# Redesigning a nanobody against a bacterial cupin

The target is a bacterial Cupin 2 conserved barrel domain-containing protein.

Target sequence: MKKTGRNALTLARGNDLTVVLMALKDQAMLHEHTAPGPITVTVLSGHVEFSTATESEPLRLRIGDAAVCAAHLPHWVKALEDSAFLLMIGGRAE

Starting nanobody, numbered sequentially: QVQLQESGGGLVQAGGSLRLSCKASGITVSDYVMTWYRQAPGKERELVALIFLSGFTFTVDSVKGRFTISRDNVQNTVYLEMNNLKPEDTAVYYCNALDLLDDIQYWGQGTQVTVSS

Computed backbone of the complex, before any changes:
């Protein structure tokens, strides 16, 4: 187990898109990040909260739910139970 | 003791089909991210397809529409169905079991797939 309660497996890495399978243990957090391109979070198992700097309340996402976030917008993810999700990161922004 | 045993490889003409099997013992395949990798001579090992615990599958673009990963929980076996095979699919194919939360991996010994033109 990683010390942070999170782990990642890169599935694809291209010039225009990176796809990562992420796992978080219950209550673990993917700390506030920004990305150079837009991102999507799609839940494969468990239950997470997805937060951005522009929304006053987090989104609660379960299996099959997804959220999107614009390039450079601060965001973070908190697991409400052991969870896994796809993180897709767009590569090209003007 | 965890063991992953691949089988089903061999020599096949281009356009042909093969089904690889990965029989697991010592683990339950539905508790792991089960992945097929391949390695051609002189190249880095590359991910081909995976099946997540829930049954979600991912397949890389180079084989999408031609290869299908599946899982039989009763037989504790993962399959890779390979159709419309091409010479560039020639490689040793490896089965991998990953516990992503605890970062524990197991590897099979590999099975050779050779596609002749």

All structures and binding effects here are computed rather than measured, and may be mistaken.

## F52Y and L100I

The binder's Phe52, in CDR2, rests against target Leu21, Leu44 and Ala84. Its Leu100, in CDR3, touches target Asn7, Leu21 and Ala23 and hydrogen-bonds to Asn7 through its backbone. This candidate is far inferior by the score. No reliable pose emerges to show whether the added hydroxyl or the altered branching is responsible.

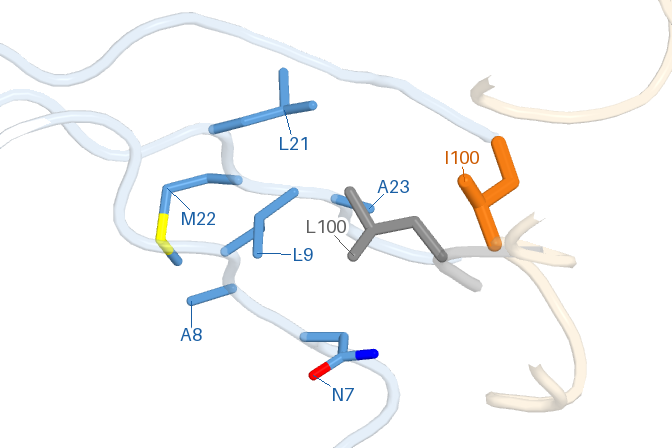
L100I (old side chain gray, new orange) is overlaid on the parent pose beside target Asn7, Leu21 and Ala23 (blue). Each close-up shows one of several predicted models, with close polar atoms joined by dashes; some don't hold up in repeat predictions, and the text doesn't count them.

## V33T, L100I and D103T

Alongside the Leu100 replacement, threonine takes over from the binder's Val33, which grazes target Leu21 from CDR1, and Asp103, which forms a salt bridge with target Lys2. Computed binding goes down sharply, and the placement is uncertain. Losing the charge pair is one possible cause.

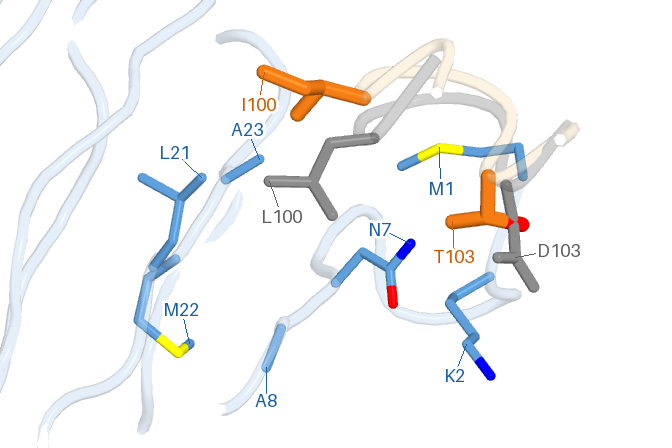
L100I and D103T are overlaid on the parent pose near target Lys2, Asn7 and Leu21.

## S54R and L100I

Here L100I is paired with a replacement of the binder's Ser54, a CDR2 residue that only brushes target Leu44. The predicted effect is positive, and this becomes the parent sequence. Ile100 keeps leucine's contacts, while Arg54 reaches target Ile63, presumably thanks to its length. The binder's Phe52 also picks up target Ser45, and Asp103 picks up target Asn7. Isoleucine at 100 is evidently acceptable in this company.

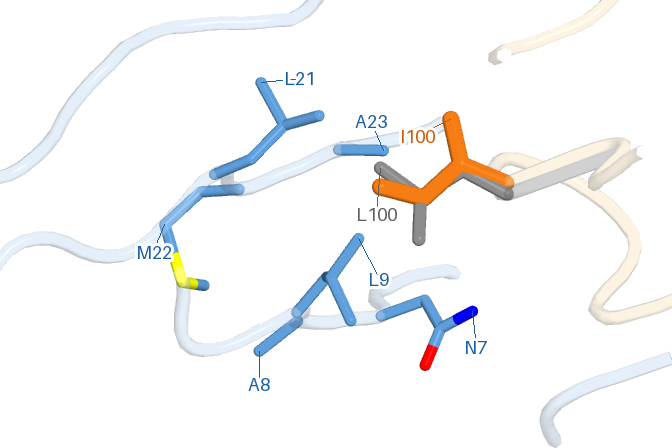
L100I is shown with target Asn7, Leu21 and Ala23.

## F52Y, L101F and D102Q

The binder's Phe52 now touches target Leu21, Leu44, Ser45 and Ala84. In CDR3, Leu101 lies against target Ala23, Leu24, Lys25 and Asp82, and Asp102 pairs with target Lys25. The combination is predicted to improve binding, and all three replacements carry forward.

Tyr52 gives up Leu21 but hydrogen-bonds to Ser45, and Phe101 trades Lys25 for target Ser83. Gln102 only skims Lys25. Elsewhere, the binder's Phe56 gains target Leu11, and Arg54 leaves Ile63. The new hydrogen bond and broader ring may outweigh the lost salt bridge. F52Y fared badly in the first candidate, so its value seems to depend on the surrounding sequence.

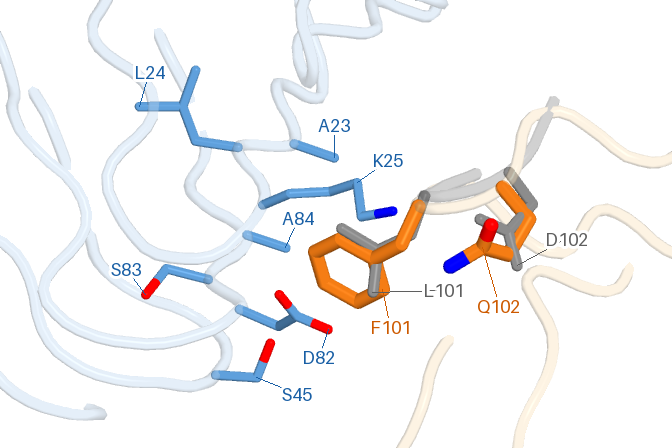
L101F and D102Q are shown with target Ala23, Lys25, Asp82 and Ser83.

## L50F and D103K

The binder's Leu50, in CDR2, lightly contacts target Leu9 and Leu11. Asp103 has a salt bridge to target Lys2 and a hydrogen bond to target Asn7. The pair of replacements is computed to be strongly unfavorable, with no dependable pose. Lysine facing lysine could repel, and the larger ring may not fit.

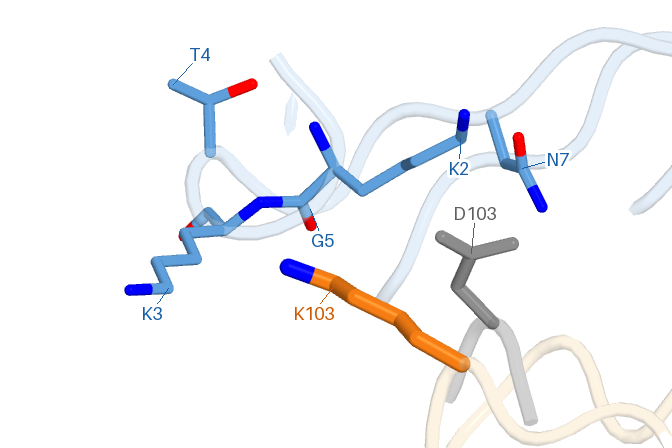
D103K is overlaid on the parent pose near target Lys2 and Asn7.

## F56Y, F101L and D103S

In CDR2, the binder's Phe56 sits among target Leu11, Leu44 and Leu86. Phe101 covers target Ala23, Leu24, Asp82 and Ser83, and Asp103 holds Lys2 and Asn7. The predicted effect is heavily negative, and the binding mode is unresolved. A hydroxyl among three leucines may be costly, as may the lost ring and charge.

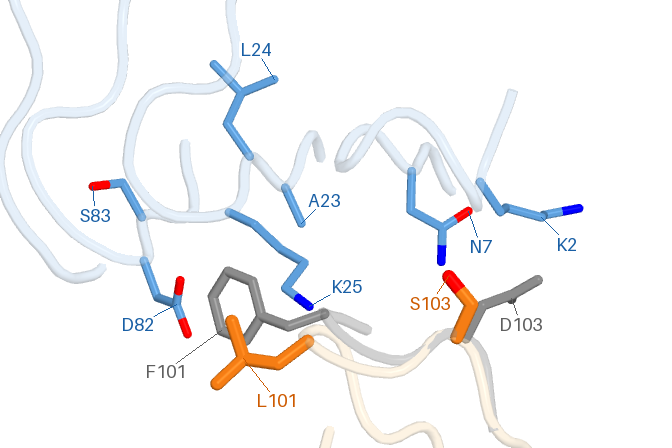
F101L and D103S are overlaid on the parent pose near target Lys2, Asn7, Ala23 and Asp82.

## Y52F and I100V

These replacements trim the binder's Tyr52 of the hydroxyl that bonds to target Ser45, and shorten Ile100, which contacts target Asn7, Leu21 and Ala23. Computed binding goes down steeply, without a trustworthy pose. Phe52 served in earlier parents, which casts some suspicion on valine being too small.

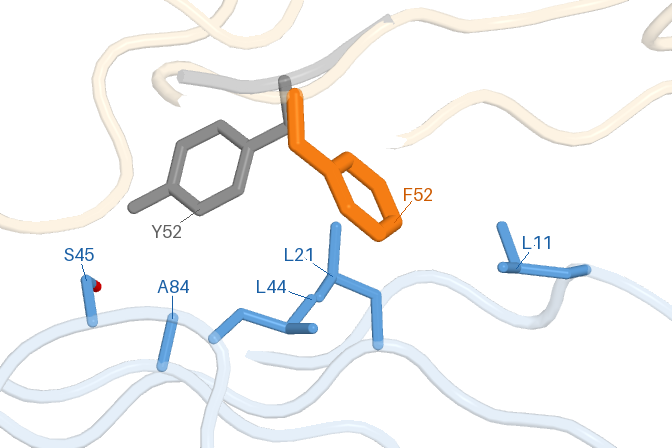
Y52F is overlaid on the parent pose near target Leu44, Ser45 and Ala84.

## V33L and L53P

The binder's Val33 now leans on target Leu21, and Leu53, in CDR2, on target Ser45. By the score, the candidate is much inferior. There is no settled complex to inspect, but proline might distort the loop, or leucine crowd Leu21.

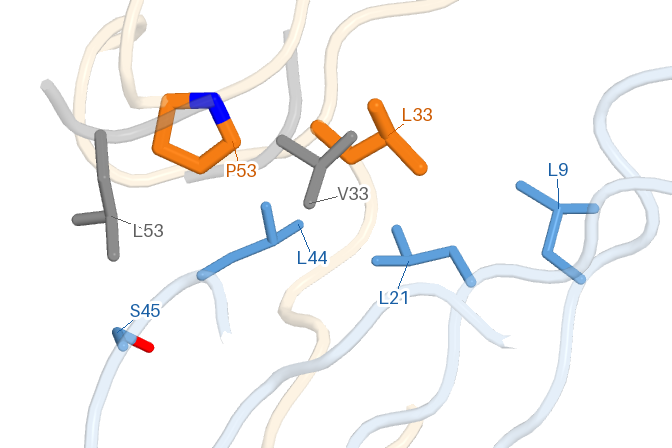
V33L and L53P are shown with target Leu9, Leu21, Leu44 and Ser45.

## V33W and I100S

Both binder residues, Val33 and Ile100, touch target Leu21; one grows and the other shrinks. This is predicted to impair binding severely, and no clear pose results. Tryptophan may be too bulky, while serine offers this nonpolar patch little surface.

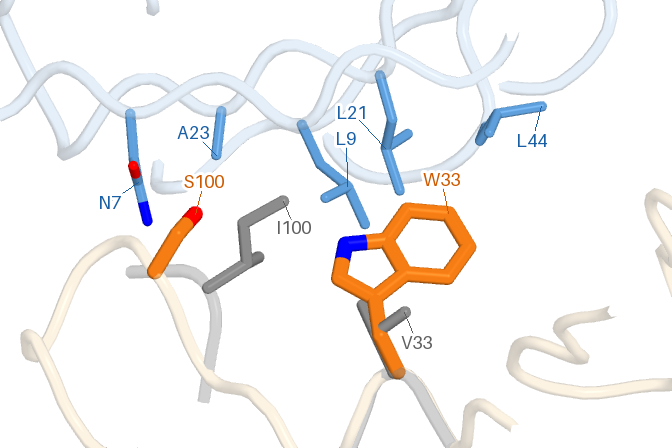
V33W and I100S are overlaid on the parent pose near target Leu9, Leu21 and Ala23.

## Y52I, Q102D and D103N

The binder's Tyr52 contacts target Leu44, Ser45 and Ala84. Gln102 skims target Lys25, and Asp103 engages target Lys2 and Asn7. Computed binding goes down.

Ile52 touches only target Leu21. Asp102 restores the Lys25 salt bridge, while Asn103 keeps the Asn7 hydrogen bond but loses Lys2. The binder's Arg54 and Phe101 gain target Ile63 and Lys25 respectively, and Phe56 loses Leu11. The recovered charge pair apparently cannot make up for what is lost.

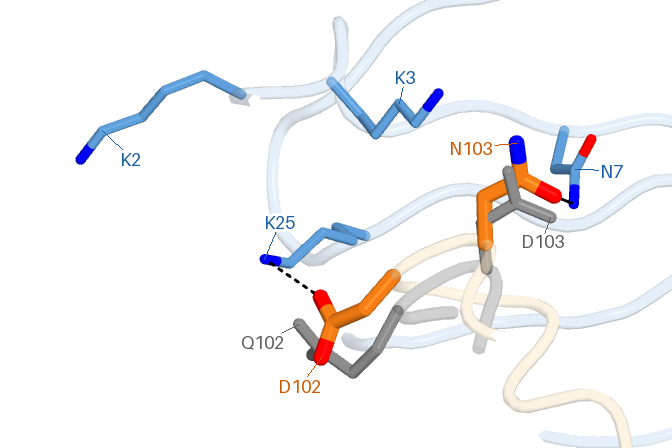
Q102D and D103N are shown with target Lys2, Asn7 and Lys25.

## L50I and F101Y

The binder's Leu50 is at the fringe of target Leu9 and Leu11, and Phe101 spans target Ala23, Leu24, Asp82 and Ser83. The predicted effect is large and negative. Both replacements are conservative, and without a credible pose the contacts offer no explanation.

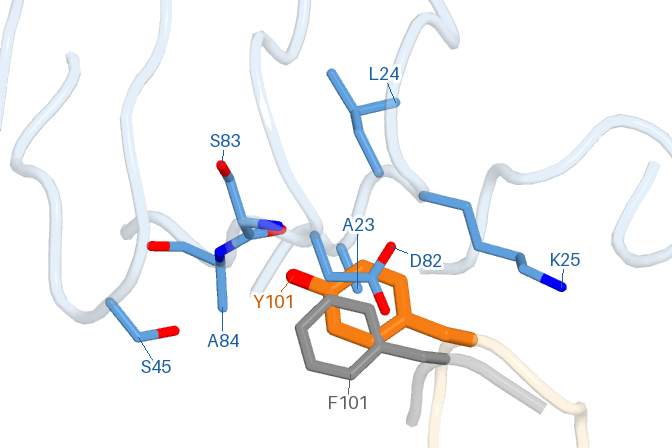
F101Y is overlaid on the parent pose near target Ala23, Asp82 and Ser83.

## F58V and I100N

The binder's Phe58, in CDR2, meets target Leu11, while Ile100 lies over target Leu21 and Ala23. The candidate is computed to be highly unfavorable, its position indeterminate. Both replacements remove nonpolar surface, which probably matters against these hydrophobic strand residues.

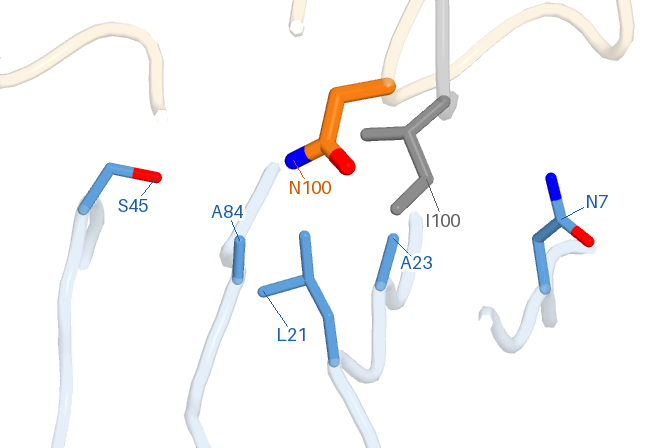
I100N is overlaid on the parent pose near target Asn7, Leu21 and Ala23.

## F58V, I100F and F101D

The binder's Phe58, on target Leu11, again becomes valine, now with replacements of Ile100 by target Leu21 and Phe101 by target Asp82. Computed binding goes down a long way, and no firm pose is found. Aspartate near Asp82 could repel, and a ring at 100 may be too wide.

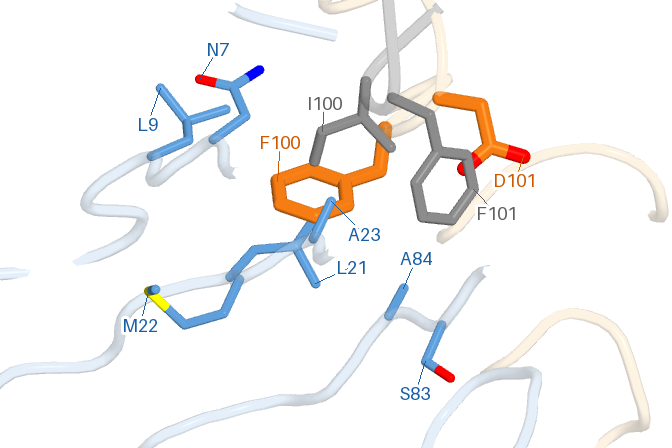
I100F and F101D are shown with target Asn7, Leu21, Ala23 and Ser83.

## F56Y, I100F and D103E

Three binder residues grow: Phe56 among the target's leucines, Ile100 against target Leu21 and Ala23, and Asp103 beside target Lys2 and Asn7. The result is markedly inferior by the score, with no convincing pose. Glutamate preserves the charge, so crowding or a poorly placed polar group seems likelier than electrostatics.

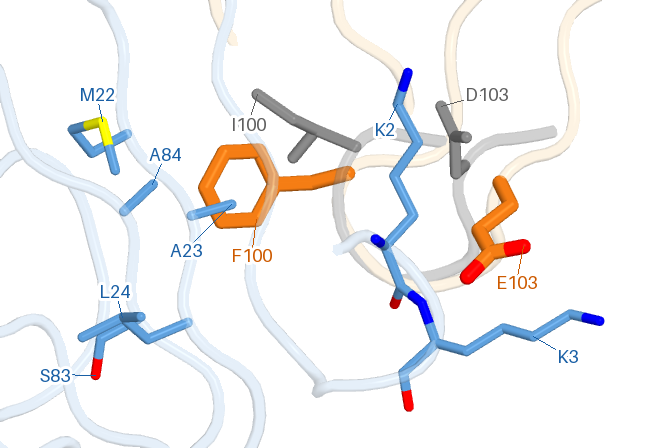
I100F and D103E are overlaid on the parent pose near target Lys2 and Ala23.

## I100E and D103N

A charge arrives at the binder's Ile100, next to target Leu21 and Ala23, and leaves Asp103, the partner of target Lys2. These replacements are predicted to impair binding greatly. The pose is undetermined, but burying a carboxylate against nonpolar residues is generally expensive.

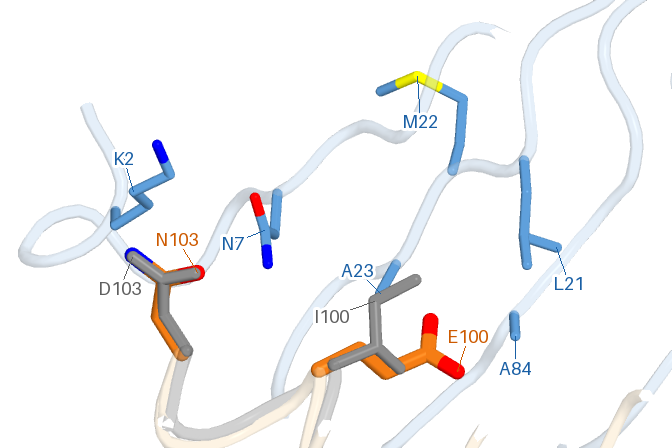
I100E and D103N are overlaid on the parent pose near target Lys2, Asn7 and Leu21.

## Y52I, I100L and F101L

The binder's Tyr52, bonded to target Ser45, becomes isoleucine. Ile100 and Phe101, which flank target Ala23, return to their original leucines. The predicted effect is strongly negative.

Ile52 again touches only target Leu21, and the binder's Phe56 again loses target Leu11. Leu100 keeps the same contacts, and Leu101 trades target Ser83 for Lys25. Removing two rings and the Ser45 hydrogen bond plausibly loosens the fit.

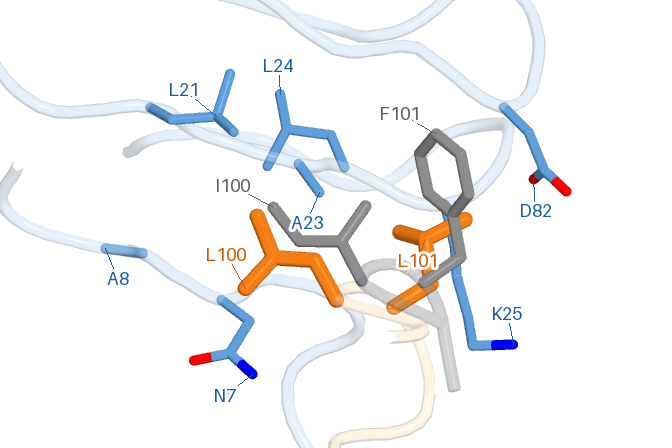
I100L and F101L are shown with target Asn7, Leu21, Ala23 and Asp82.

## L53G and F58W

In the binder's CDR2, Leu53 touches target Ser45 and Phe58 touches target Leu11. Computed binding goes up, making this the parent sequence.

Gly53 has no lasting contact, but Trp58 covers both Leu11 and target Val19. The binder's Tyr52 sits closer against Ser45, Arg54 regains target Ile63, and Gln102 makes a backbone hydrogen bond to target Lys2. The larger ring probably covers more hydrophobic surface, and glycine may let the loop settle, though their contributions cannot be separated.

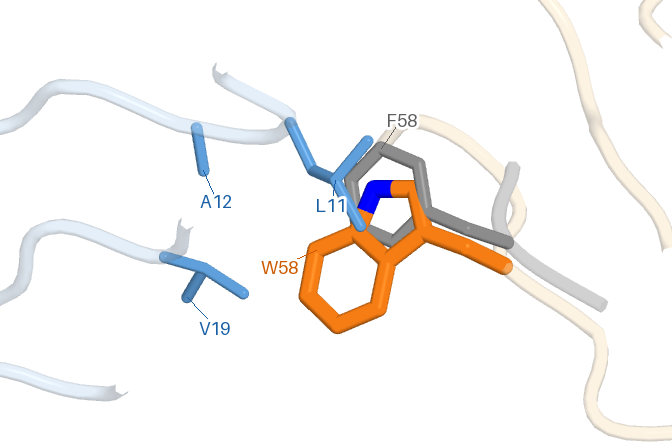
F58W is shown with target Leu11, Ala12 and Val19.

## L98I and D103N

In CDR3, the binder's Leu98 just reaches target Leu9, while Asp103 touches target Lys2 and hydrogen-bonds to target Asn7. The candidate is computed to be unfavorable.

The nanobody shifts. Ile98 contacts target Leu9 and Leu21, but Asn103 retains only a glancing contact with Asn7. The binder's Tyr37 bonds to the backbone of target Leu11, and its Leu47 meets Leu11 and Ala12. Meanwhile Tyr52 loses target Ala84 and the Ser45 hydrogen bond, and Trp58 loses Leu11. The new contacts seem a poor exchange for the old.

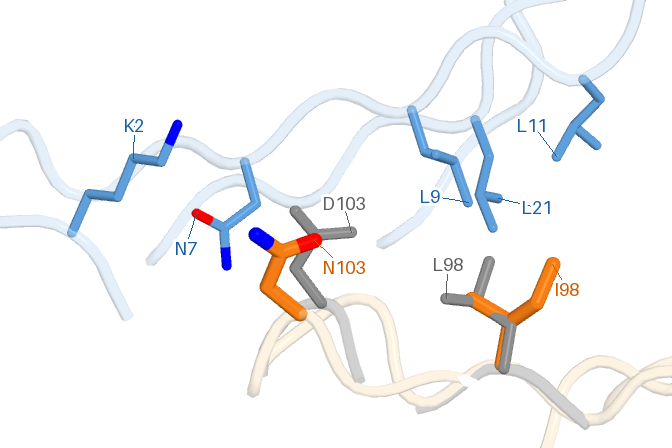
L98I and D103N are shown with target Lys2, Asn7, Leu9 and Leu21, the parent overlaid on the new pose.

## What the predictions favor

The best design carries F52Y, L53G, S54R, F58W, L100I, L101F and D102Q. It is far superior to the start by the score, and its interface is predicted with confidence.

Final sequence: QVQLQESGGGLVQAGGSLRLSCKASGITVSDYVMTWYRQAPGKERELVALIYGRGFTWTVDSVKGRFTISRDNVQNTVYLEMNNLKPEDTAVYYCNALDIFQDIQYWGQGTQVTVSS

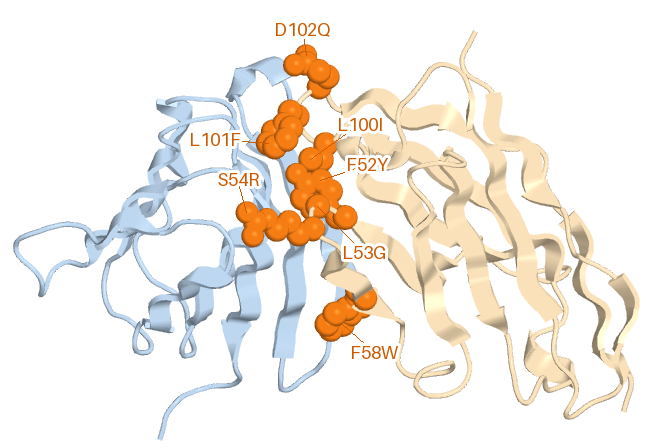
The final complex has the target in pale blue, the binder in pale orange and the changed side chains as orange spheres.

Every candidate combined replacements, so preferences at single positions are inferences. The predictions favor aromatic CDR2 residues over the target's hydrophobic strands: Phe56 on Leu44 and Leu86, Trp58 on Leu11 and Val19, and Tyr52 on Leu44 and Ala84 with a hydrogen bond to Ser45. Beside them, the binder's Gly53 accompanies a long Arg54 reaching target Ile63, and a compact Val33 meets target Leu21.

In CDR3, they favor a medium aliphatic residue at 100 against target Leu21 and Ala23, with its backbone bonded to Asn7, and phenylalanine at 101 along target Ala23, Leu24, Asp82 and Ser83. Polar residues suit the adjoining edge, where the binder's Gln102 hydrogen-bonds to target Lys2 and Lys25, and Asp103 to target Asn7.

The replacements to avoid, judging by the candidates that lost predicted binding, are smaller, polar or aromatic residues at binder position 100, isoleucine at 52, valine at 58, added hydroxyls at 56 or 101, extra bulk at 33, and any of the tested substitutes for Leu50 or Asp103.